# Substitutions in a minibinder against a nucleotide modification associated domain-containing protein

The target was a nucleotide modification associated domain-containing protein.

Target sequence: MKNKDFNNILQDRLSKIELILVEKAKEYATEDRLHNFKIAGLINNMTISEALWGMATKHLVSIIDMVYGTIPKTEAMVDEKIGDMINYLILLEAVFLEELMKD

Starting minibinder sequence: SSERIDLSKEEVEELAIDSFKIRDAAGVEKGSDLSPEERERKFKEEYKKFTGGEQFSEEADLLFFIADNYDSAEEAAEDILRKLEELEEN

Predicted complex (target, then binder):
């Protein structure tokens, strides 16, 4: 892969991260950006990080299945699952930083 | 220390209603003979139709989580609101 082609992939991913985590989230946001994971944790008596990780690992399993060829790699599936996992890791970082601010 | 969740009654009820609207459209319920993975896949296919083809995995994952943990929208809303009240009292 040429360096220019990799750099284009990176810039496209960064734009999609901002689109989802900032712009799209405005349509569904409350005052608390992490409210979805707090609700999930409340329902199952789990920590926020436990609930978020449980949701994130489903996307990770799809990536693993694409690596081993048990499901097909399409551009749409790669975009969706890689994007989901990156976005969930950023949200998990936000959860950890919030927890550190309380401690 | 207690974690505060700032959601109105109306917001909780809307989450529960949307979760079960999508579940019912997908034809998946908690006790079905479908695997959890198949129920989730069918639910998320219907979520995309419900949102006009948009993908927002955070919402889809929450809505499925609610639909898969309760038997009805009424049960889901009542339990979540009760737990929110208990959290605020502590």
């Amino acid at each position: 892969m040429k360096n220019k082609d990799f750099n284009n992939i990176l810039q496209d991913r960064l734009s999609k991260i901002e689109l989802i985590l900032v712009e799209k989230a405005k349509e569904y946001a409350t005052e608390d950006r992490l409210h979805n994971f707090k609700i999930a944790g409340l329902i199952n008596n789990m920590t926020i990080s436990e609930a978020l990780w449980g949701m994130a690992t489903k996307h990770l399993v799809s990536i693993i299945d694409m690596v081993y060829g048990t499901i097909p790699k399409t551009e749409a599936m790669v975009d969706e699952k890689i994007g989901d996992m990156i976005n969930y890791l950023i949200l998990l970082e936000a959860v950890f930083l919030e927890e550190l601010m309380k401690d | 220390s207690s974690e505060r969740i700032d959601l109105s009654k109306e917001e909780v009820e809307e989450l529960a209603i949307d979760s079960f609207k999508i579940r019912d459209a997908a034809g998946v319920e908690k006790g079905s003979d479908l695997s959890p993975e198949e129920r989730e896949r069918k639910f998320k296919e219907e979520y995309k139709k419900f949102t006009g083809g948009e993908q927002f995995s955070e919402e889809a994952d929450l809505l499925f989580f609610i639909a898969d943990n309760y038997d009805s929208a009424e049960e889901a809303a009542e339990d979540i609101l009760r737990k929110l009240e208990e959290l605020e009292e502590n």

All structures described here, and all gains, losses and ties in binding, were computed rather than measured.

Variant 1. E40D shortened an acidic residue in binder helix 2 that lay against target K58 and formed a salt bridge with it. Benchmarked against the starting design, the variant ranked higher for predicted binding, and E40D was carried forward. D40 kept both interactions, while binder D61 also paired with target K58, binder Y47 hydrogen-bonded to target Y28, and binder L7 reached target H35. The shorter side chain may have let neighboring residues settle more favorably.

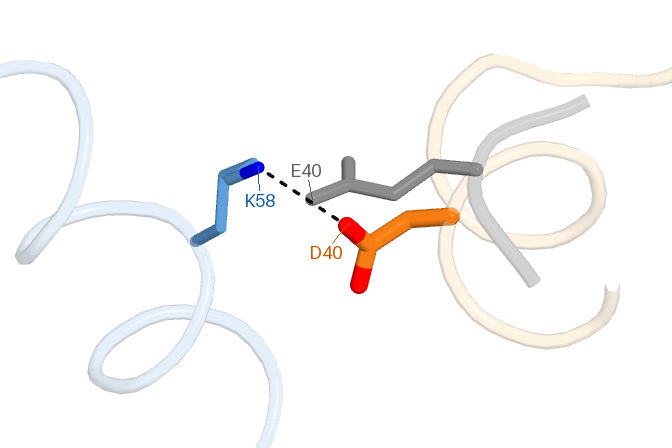
E40D beside target K58, with the old side chain in gray, the new one in orange and target residues in blue. The close-ups each come from a single predicted structure, whose polar contacts are dashed; the discussion ignores those that don't recur across predictions.

Variant 2. L34Y replaced a binder loop leucine that had no persistent contact with the target. Grafting it onto the best design so far left the predicted grip about the same, and it was not kept. The tyrosine also stayed clear of the target, which probably explains why the added ring mattered little.

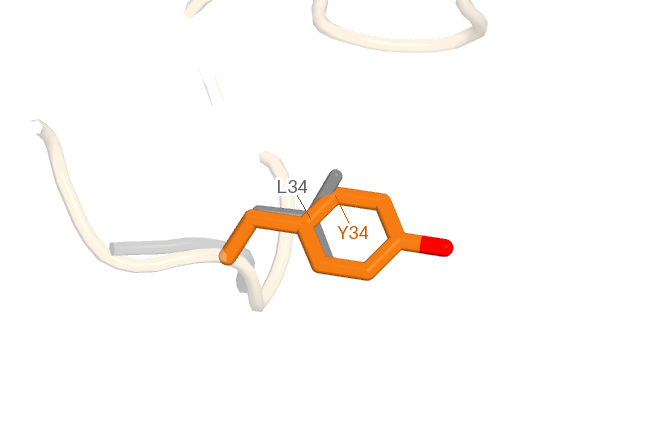
L34Y, with no target residue near enough to be drawn.

Variant 3. F65V removed an aromatic ring in binder helix 3 that rested against target A40, I43, N44, M46 and M55. The binder bearing it was predicted to engage the target about as tightly as the best design so far, and it was set aside. Valine retained only A40 and I43, suggesting that a small hydrophobic side chain could do the essential work here.

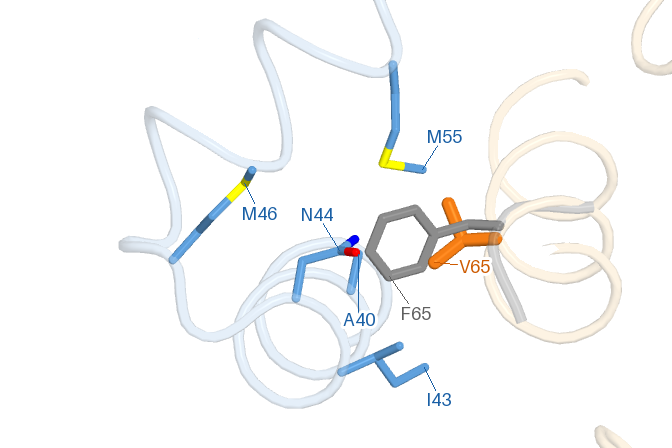
F65V with target A40, I43, N44, M46 and M55.

Variant 4. L62A truncated a leucine in binder helix 3 that contacted target N36, I39 and M55. The variant ranked below the best design so far for predicted binding and was discarded. Alanine reached only N36, and binder D61 lost its contact with target M55. A methyl group was probably too small to cover this largely hydrophobic patch.

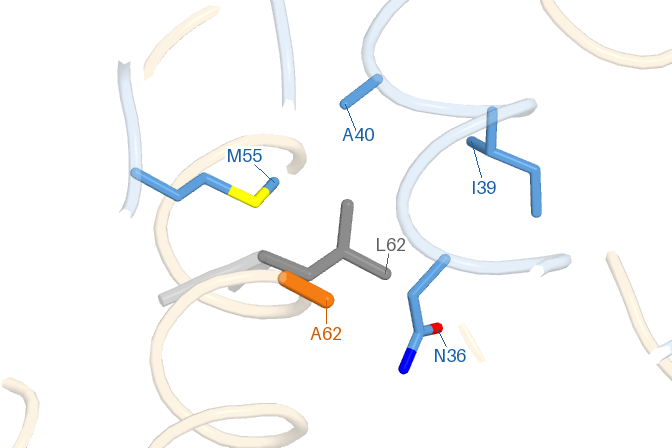
L62A with target N36, I39, A40 and M55.

Variant 5. Y47H, F56L, F64M and F65V were introduced together. Binder Y47 had hydrogen-bonded to target Y28, loop residue F56 had lain against target I20, K24, A25 and Y28, F64 had grazed target K58, and F65 had covered the patch around target I43. Grafting the set onto the best design so far improved its predicted grip, and all four were carried forward. H47 made no lasting contact, L56 kept K24 and Y28, M64 still grazed K58, and V65 touched A40, I43 and M55. Binder E58 gained a hydrogen bond to target N36, and binder L62 reached target A40. Shedding aromatic bulk may have let helix 3 seat better, but no single substitution could be credited, and F65V alone had been neutral.

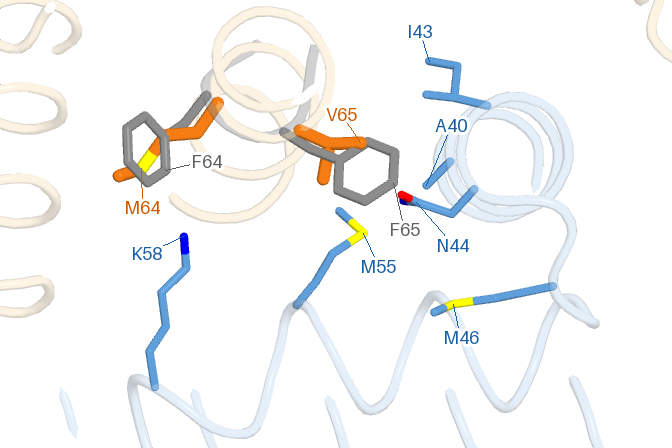
F65V and F64M with target A40, I43, N44, M46, M55 and K58.

Variant 6. L7I, E54K, Y70F and K83D were combined. Binder L7 had touched target H35 and I39, and E54 had formed a salt bridge with target K24 while lying near target E27. Binder Y70 had rested on target I43, and K83 had touched target L42 and hydrogen-bonded to the I43 backbone. This binder was predicted to engage the target less tightly than the best design so far and was dropped. F70 kept its contact, but I7 lost I39, K54 lost the salt bridge, and D83 lost the hydrogen bond. Any of these losses could have contributed.

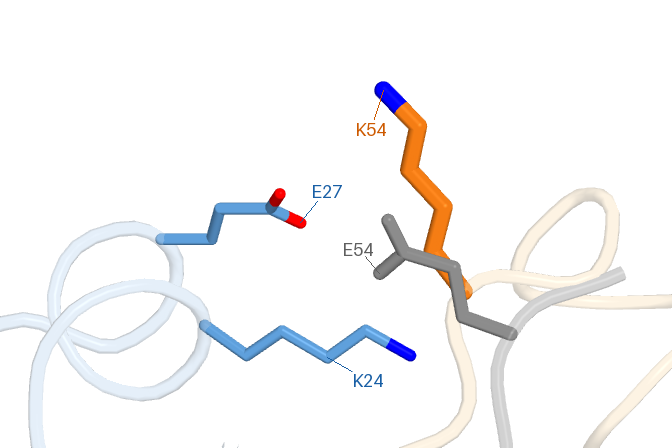
E54K with target K24 and E27.

Variant 7. F20R, Q55D, N69Q and I80F were made at once. Binder F20 had no lasting target contact, Q55 had touched target E80, and N69 and I80 had both rested on target I43, with N69 also hydrogen-bonding to target N44. Against the best design so far, the variant ranked far lower for predicted binding and was rejected. R20 stayed off the target, D55 only brushed target K24, and Q69 lost the hydrogen bond. F80 spread over target I39, L42 and I43, while binder V65 lost I43. The ring may have crowded this patch, although the four effects could not be separated.

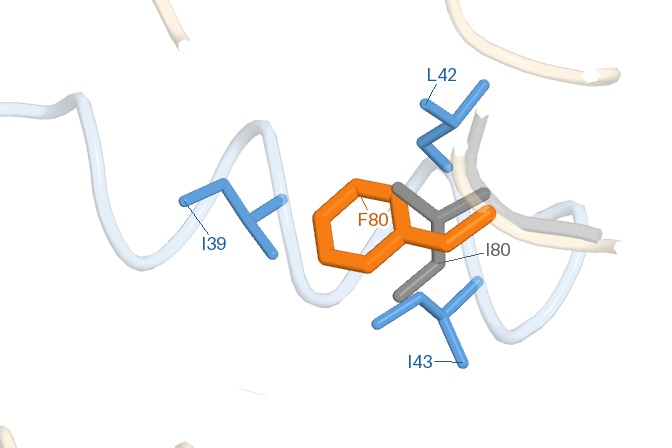
I80F with target I39, L42 and I43.

Variant 8. L62V shortened the binder leucine that now contacted target N36, I39 and A40. Grafting it onto the best design so far loosened the predicted grip, so leucine was retained. Valine kept N36 and I39 but missed A40, and binder L7 lost target H35. Together with L62A, this suggested that the site needed the reach of leucine.

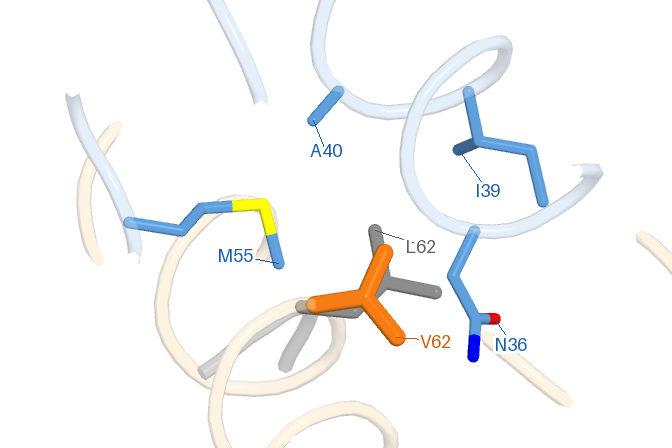
L62V with target N36, I39, A40 and M55.

Variant 9. Q55S replaced the binder loop glutamine that lay against target E80. The resulting binder was predicted to engage the target more tightly than the best design so far, and Q55S was carried forward. Serine made no persistent contact itself. However, binder K44 exchanged a hydrogen bond to target H59 for a salt bridge with E80 and moved away from the like charge of target K58. Binder E58 also gained packing and a hydrogen bond with target Y28. The smaller residue may have cleared the way for K44 to reach a complementary charge.

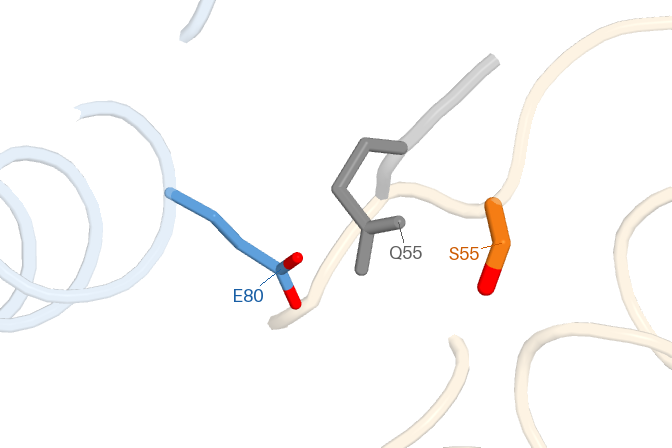
Q55S with target E80.

Variant 10. D61N neutralized an aspartate in binder helix 3 that touched target M55, formed a salt bridge with target K58, and hydrogen-bonded to target H59 and Y88. Benchmarked against the best design so far, the variant ranked lower for predicted binding and was not kept. Asparagine held M55 and Y88 but lost K58 and H59. Since the two side chains are similar in size, the carboxylate was probably what suited this site.

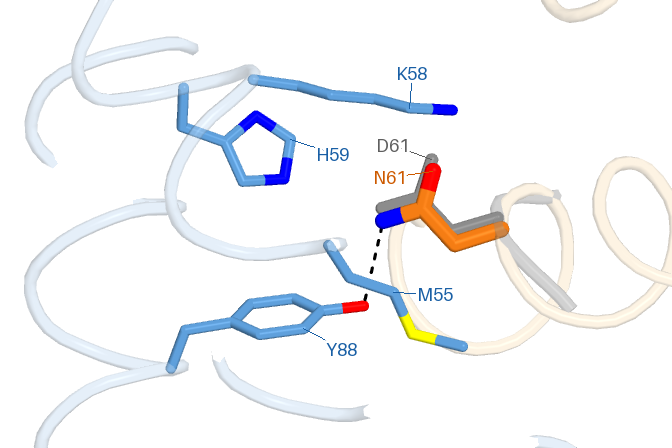
D61N with target M55, K58, H59 and Y88.

Variant 11. D61Q put a longer amide in place of the same aspartate, the partner of target M55, K58, H59 and Y88. It loosened the predicted grip of the best design so far, and aspartate stayed. Glutamine hydrogen-bonded to H59, Y88 and the M55 backbone but could not form the salt bridge, and binder D40 lost its pairing with target K81. Added hydrogen bonding apparently did not make up for the missing charge.

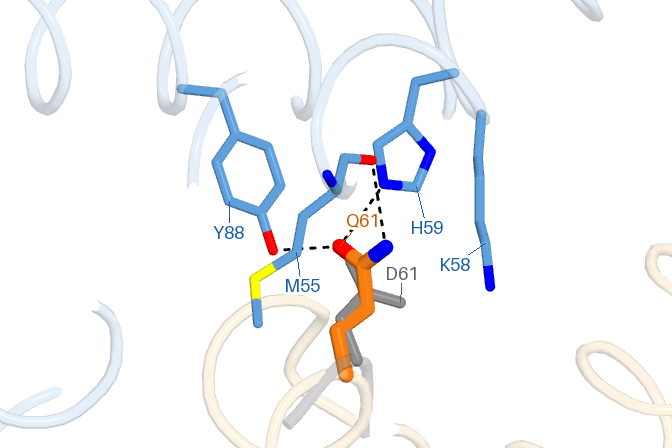
D61Q with target M55, K58, H59 and Y88.

Variant 12. V65F restored the original ring where the binder's valine touched target A40, I43 and M55. This binder was predicted to engage the target less tightly than the best design so far, and valine was retained. Phenylalanine gained N44 but lost M55, while binder D61 also lost M55 and binder L62 lost A40. The same exchange had been neutral in variant 3, so the interface may since have settled into an arrangement with less room for a ring.

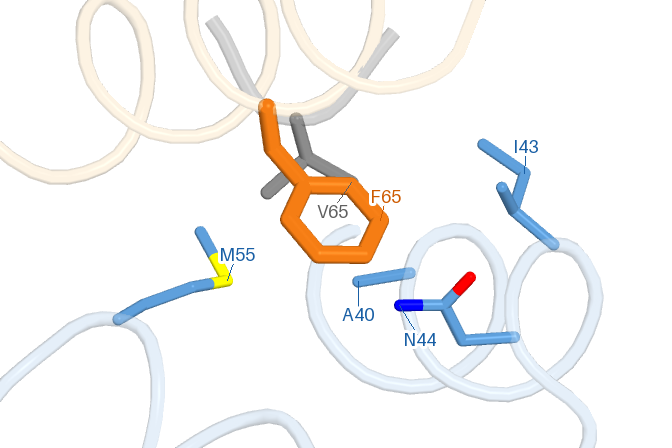
V65F with target A40, I43, N44 and M55.

Variant 13. R41L replaced an arginine in binder helix 2 that had no stable contact with the target. The variant ranked about level with the best design so far for predicted binding and was not adopted. Leucine made no lasting contact either, so the position probably lay outside the working interface.

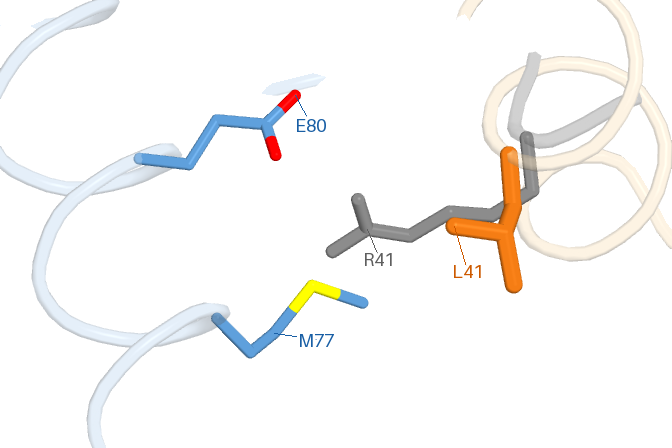
R41L with target M77 and E80.

Variant 14. D40V removed a binder carboxylate that lay against target K58, formed salt bridges with target K58 and K81, and sat near the like charge of target E80. Grafting it onto the best design so far left the predicted grip essentially unchanged, and D40 was kept. Valine still touched K58, whose salt bridge passed from binder D61 to binder D68. That replacement and relief from E80 may have offset the lost pairings. With variant 1, this suggested that a short side chain mattered more than charge at position 40.

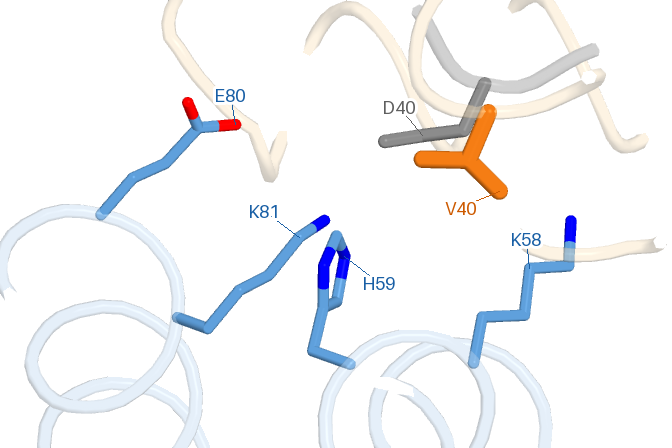
D40V with target K58, H59, E80 and K81.

Variant 15. K44L replaced the lysine in binder helix 2 that paired with target E80. The binder bearing it was predicted to hold the target less tightly than the best design so far and was discarded. Leucine merely grazed target K81, binder D40 lost its salt bridge to that residue, and binder E58 lost its hydrogen bond to target Y28. A hydrophobic side chain was probably a poor match for this charged surface.

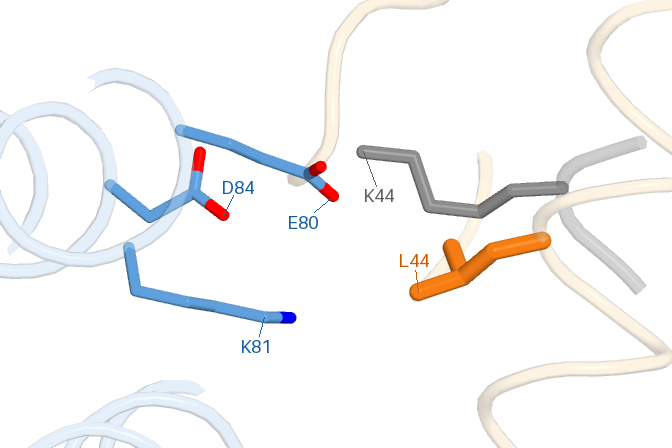
K44L with target E80, K81 and D84.

Variant 16. E37A truncated a glutamate in binder helix 2 that touched target I71 and lay near the like charge of target D65. Benchmarked against the best design so far, it ranked about equally for predicted binding and was not carried forward. Alanine only brushed target S62. The lost contact and the relieved repulsion may have cancelled, or both may have been minor.

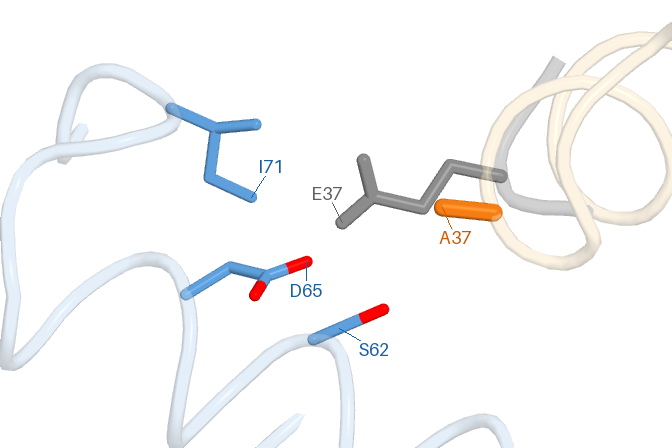
E37A with target S62, D65 and I71.

Variant 17. K83L replaced a lysine in binder helix 4 that rested on target L42 and hydrogen-bonded to the backbone of target I43. Adding it to the best design so far loosened the predicted grip, so lysine remained. Leucine kept L42 but could not donate the hydrogen bond, and binder I66 lost contact with I43. Lysine probably suited this site by offering both an aliphatic stem and a polar tip.

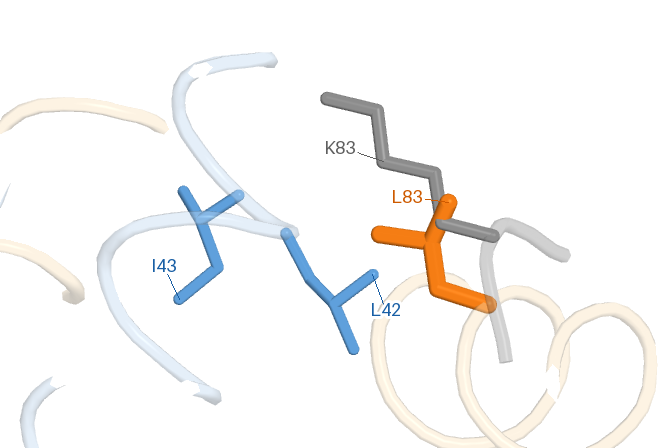
K83L with target L42 and I43.

Variant 18. S1H, S57R, D61Y and N69M were introduced together. Binder S1 had no persistent contact, S57 had hydrogen-bonded to target D84, D61 had engaged target M55, K58, H59 and Y88, and N69 had contacted target I43 and N44. This binder was predicted to engage the target far less tightly than the best design so far and was rejected. It could not be placed reliably on the target, so no new contacts could be assigned. Replacing three small polar residues of helix 3 with larger ones plausibly disrupted the fit, but no individual cause was isolated.

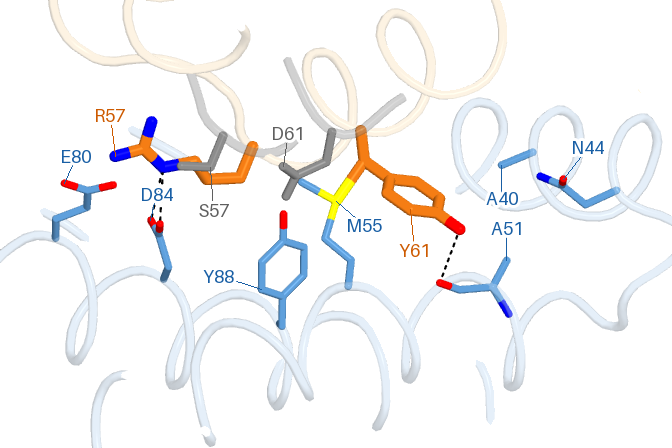
D61Y and S57R with target A40, N44, A51, M55, E80, D84 and Y88.

Variant 19. R41A truncated the binder arginine in helix 2 that had no lasting target contact. The variant ranked about equally with the best design so far for predicted binding and was not kept. Alanine, like arginine and leucine, formed no stable contact, consistent with a position that contributed little.

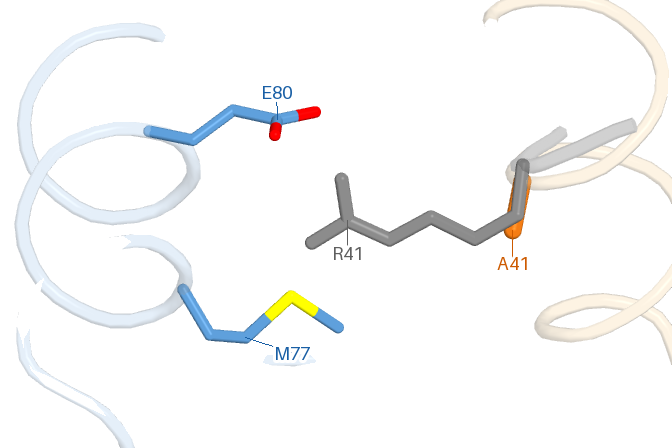
R41A with target M77 and E80.

The best design overall was variant 9, which carried E40D, Y47H, Q55S, F56L, F64M and F65V. It ranked far above the starting design for predicted binding, and its interface was modelled with confidence.

Final minibinder sequence: SSERIDLSKEEVEELAIDSFKIRDAAGVEKGSDLSPEERDRKFKEEHKKFTGGESLSEEADLLMVIADNYDSAEEAAEDILRKLEELEEN

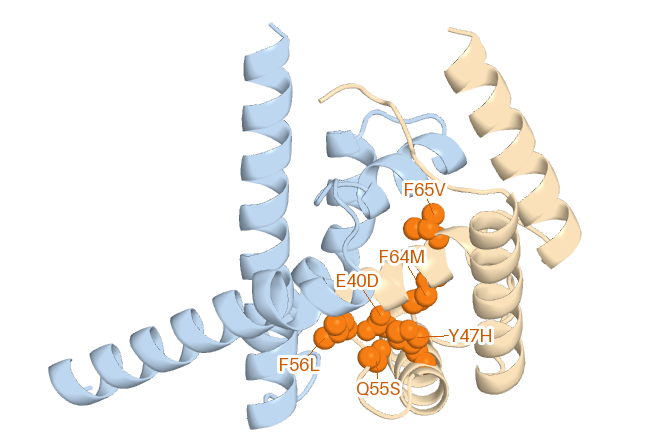
The final complex, with the target in pale blue, the binder in pale orange and the side chains that differ from the start as orange spheres.

Overall, the predictions favored a binder whose helix 3 covered the hydrophobic surface of target I39, A40, I43 and M55 with moderately sized aliphatic side chains. Leucine was preferred to alanine or valine at binder position 62, and valine to phenylalanine at position 65 once the neighboring residues had changed. Binder I5, L7, I66, Y70, I80 and L84 extended this cover around target I39, L42 and I43, although none was tested alone.

Around that surface, the predictions favored aspartate at binder position 61 for target K58, H59 and Y88, lysine at 44 for target E80, and lysine at 83 for target L42 and the I43 backbone. Short side chains were preferred at binder positions 40 and 55, whereas positions 34, 37 and 41 tolerated the changes tried. The final model also paired binder E54 with target K24, S57 with target D84, E58 with target Y28, R33 and N36, and N69 with target N44, but their separate contributions were not established. The changes to avoid, by these predictions, were shrinking L62, neutralizing D61, replacing K44 or K83 with leucine, and crowding the helix 3 interface with bulky side chains.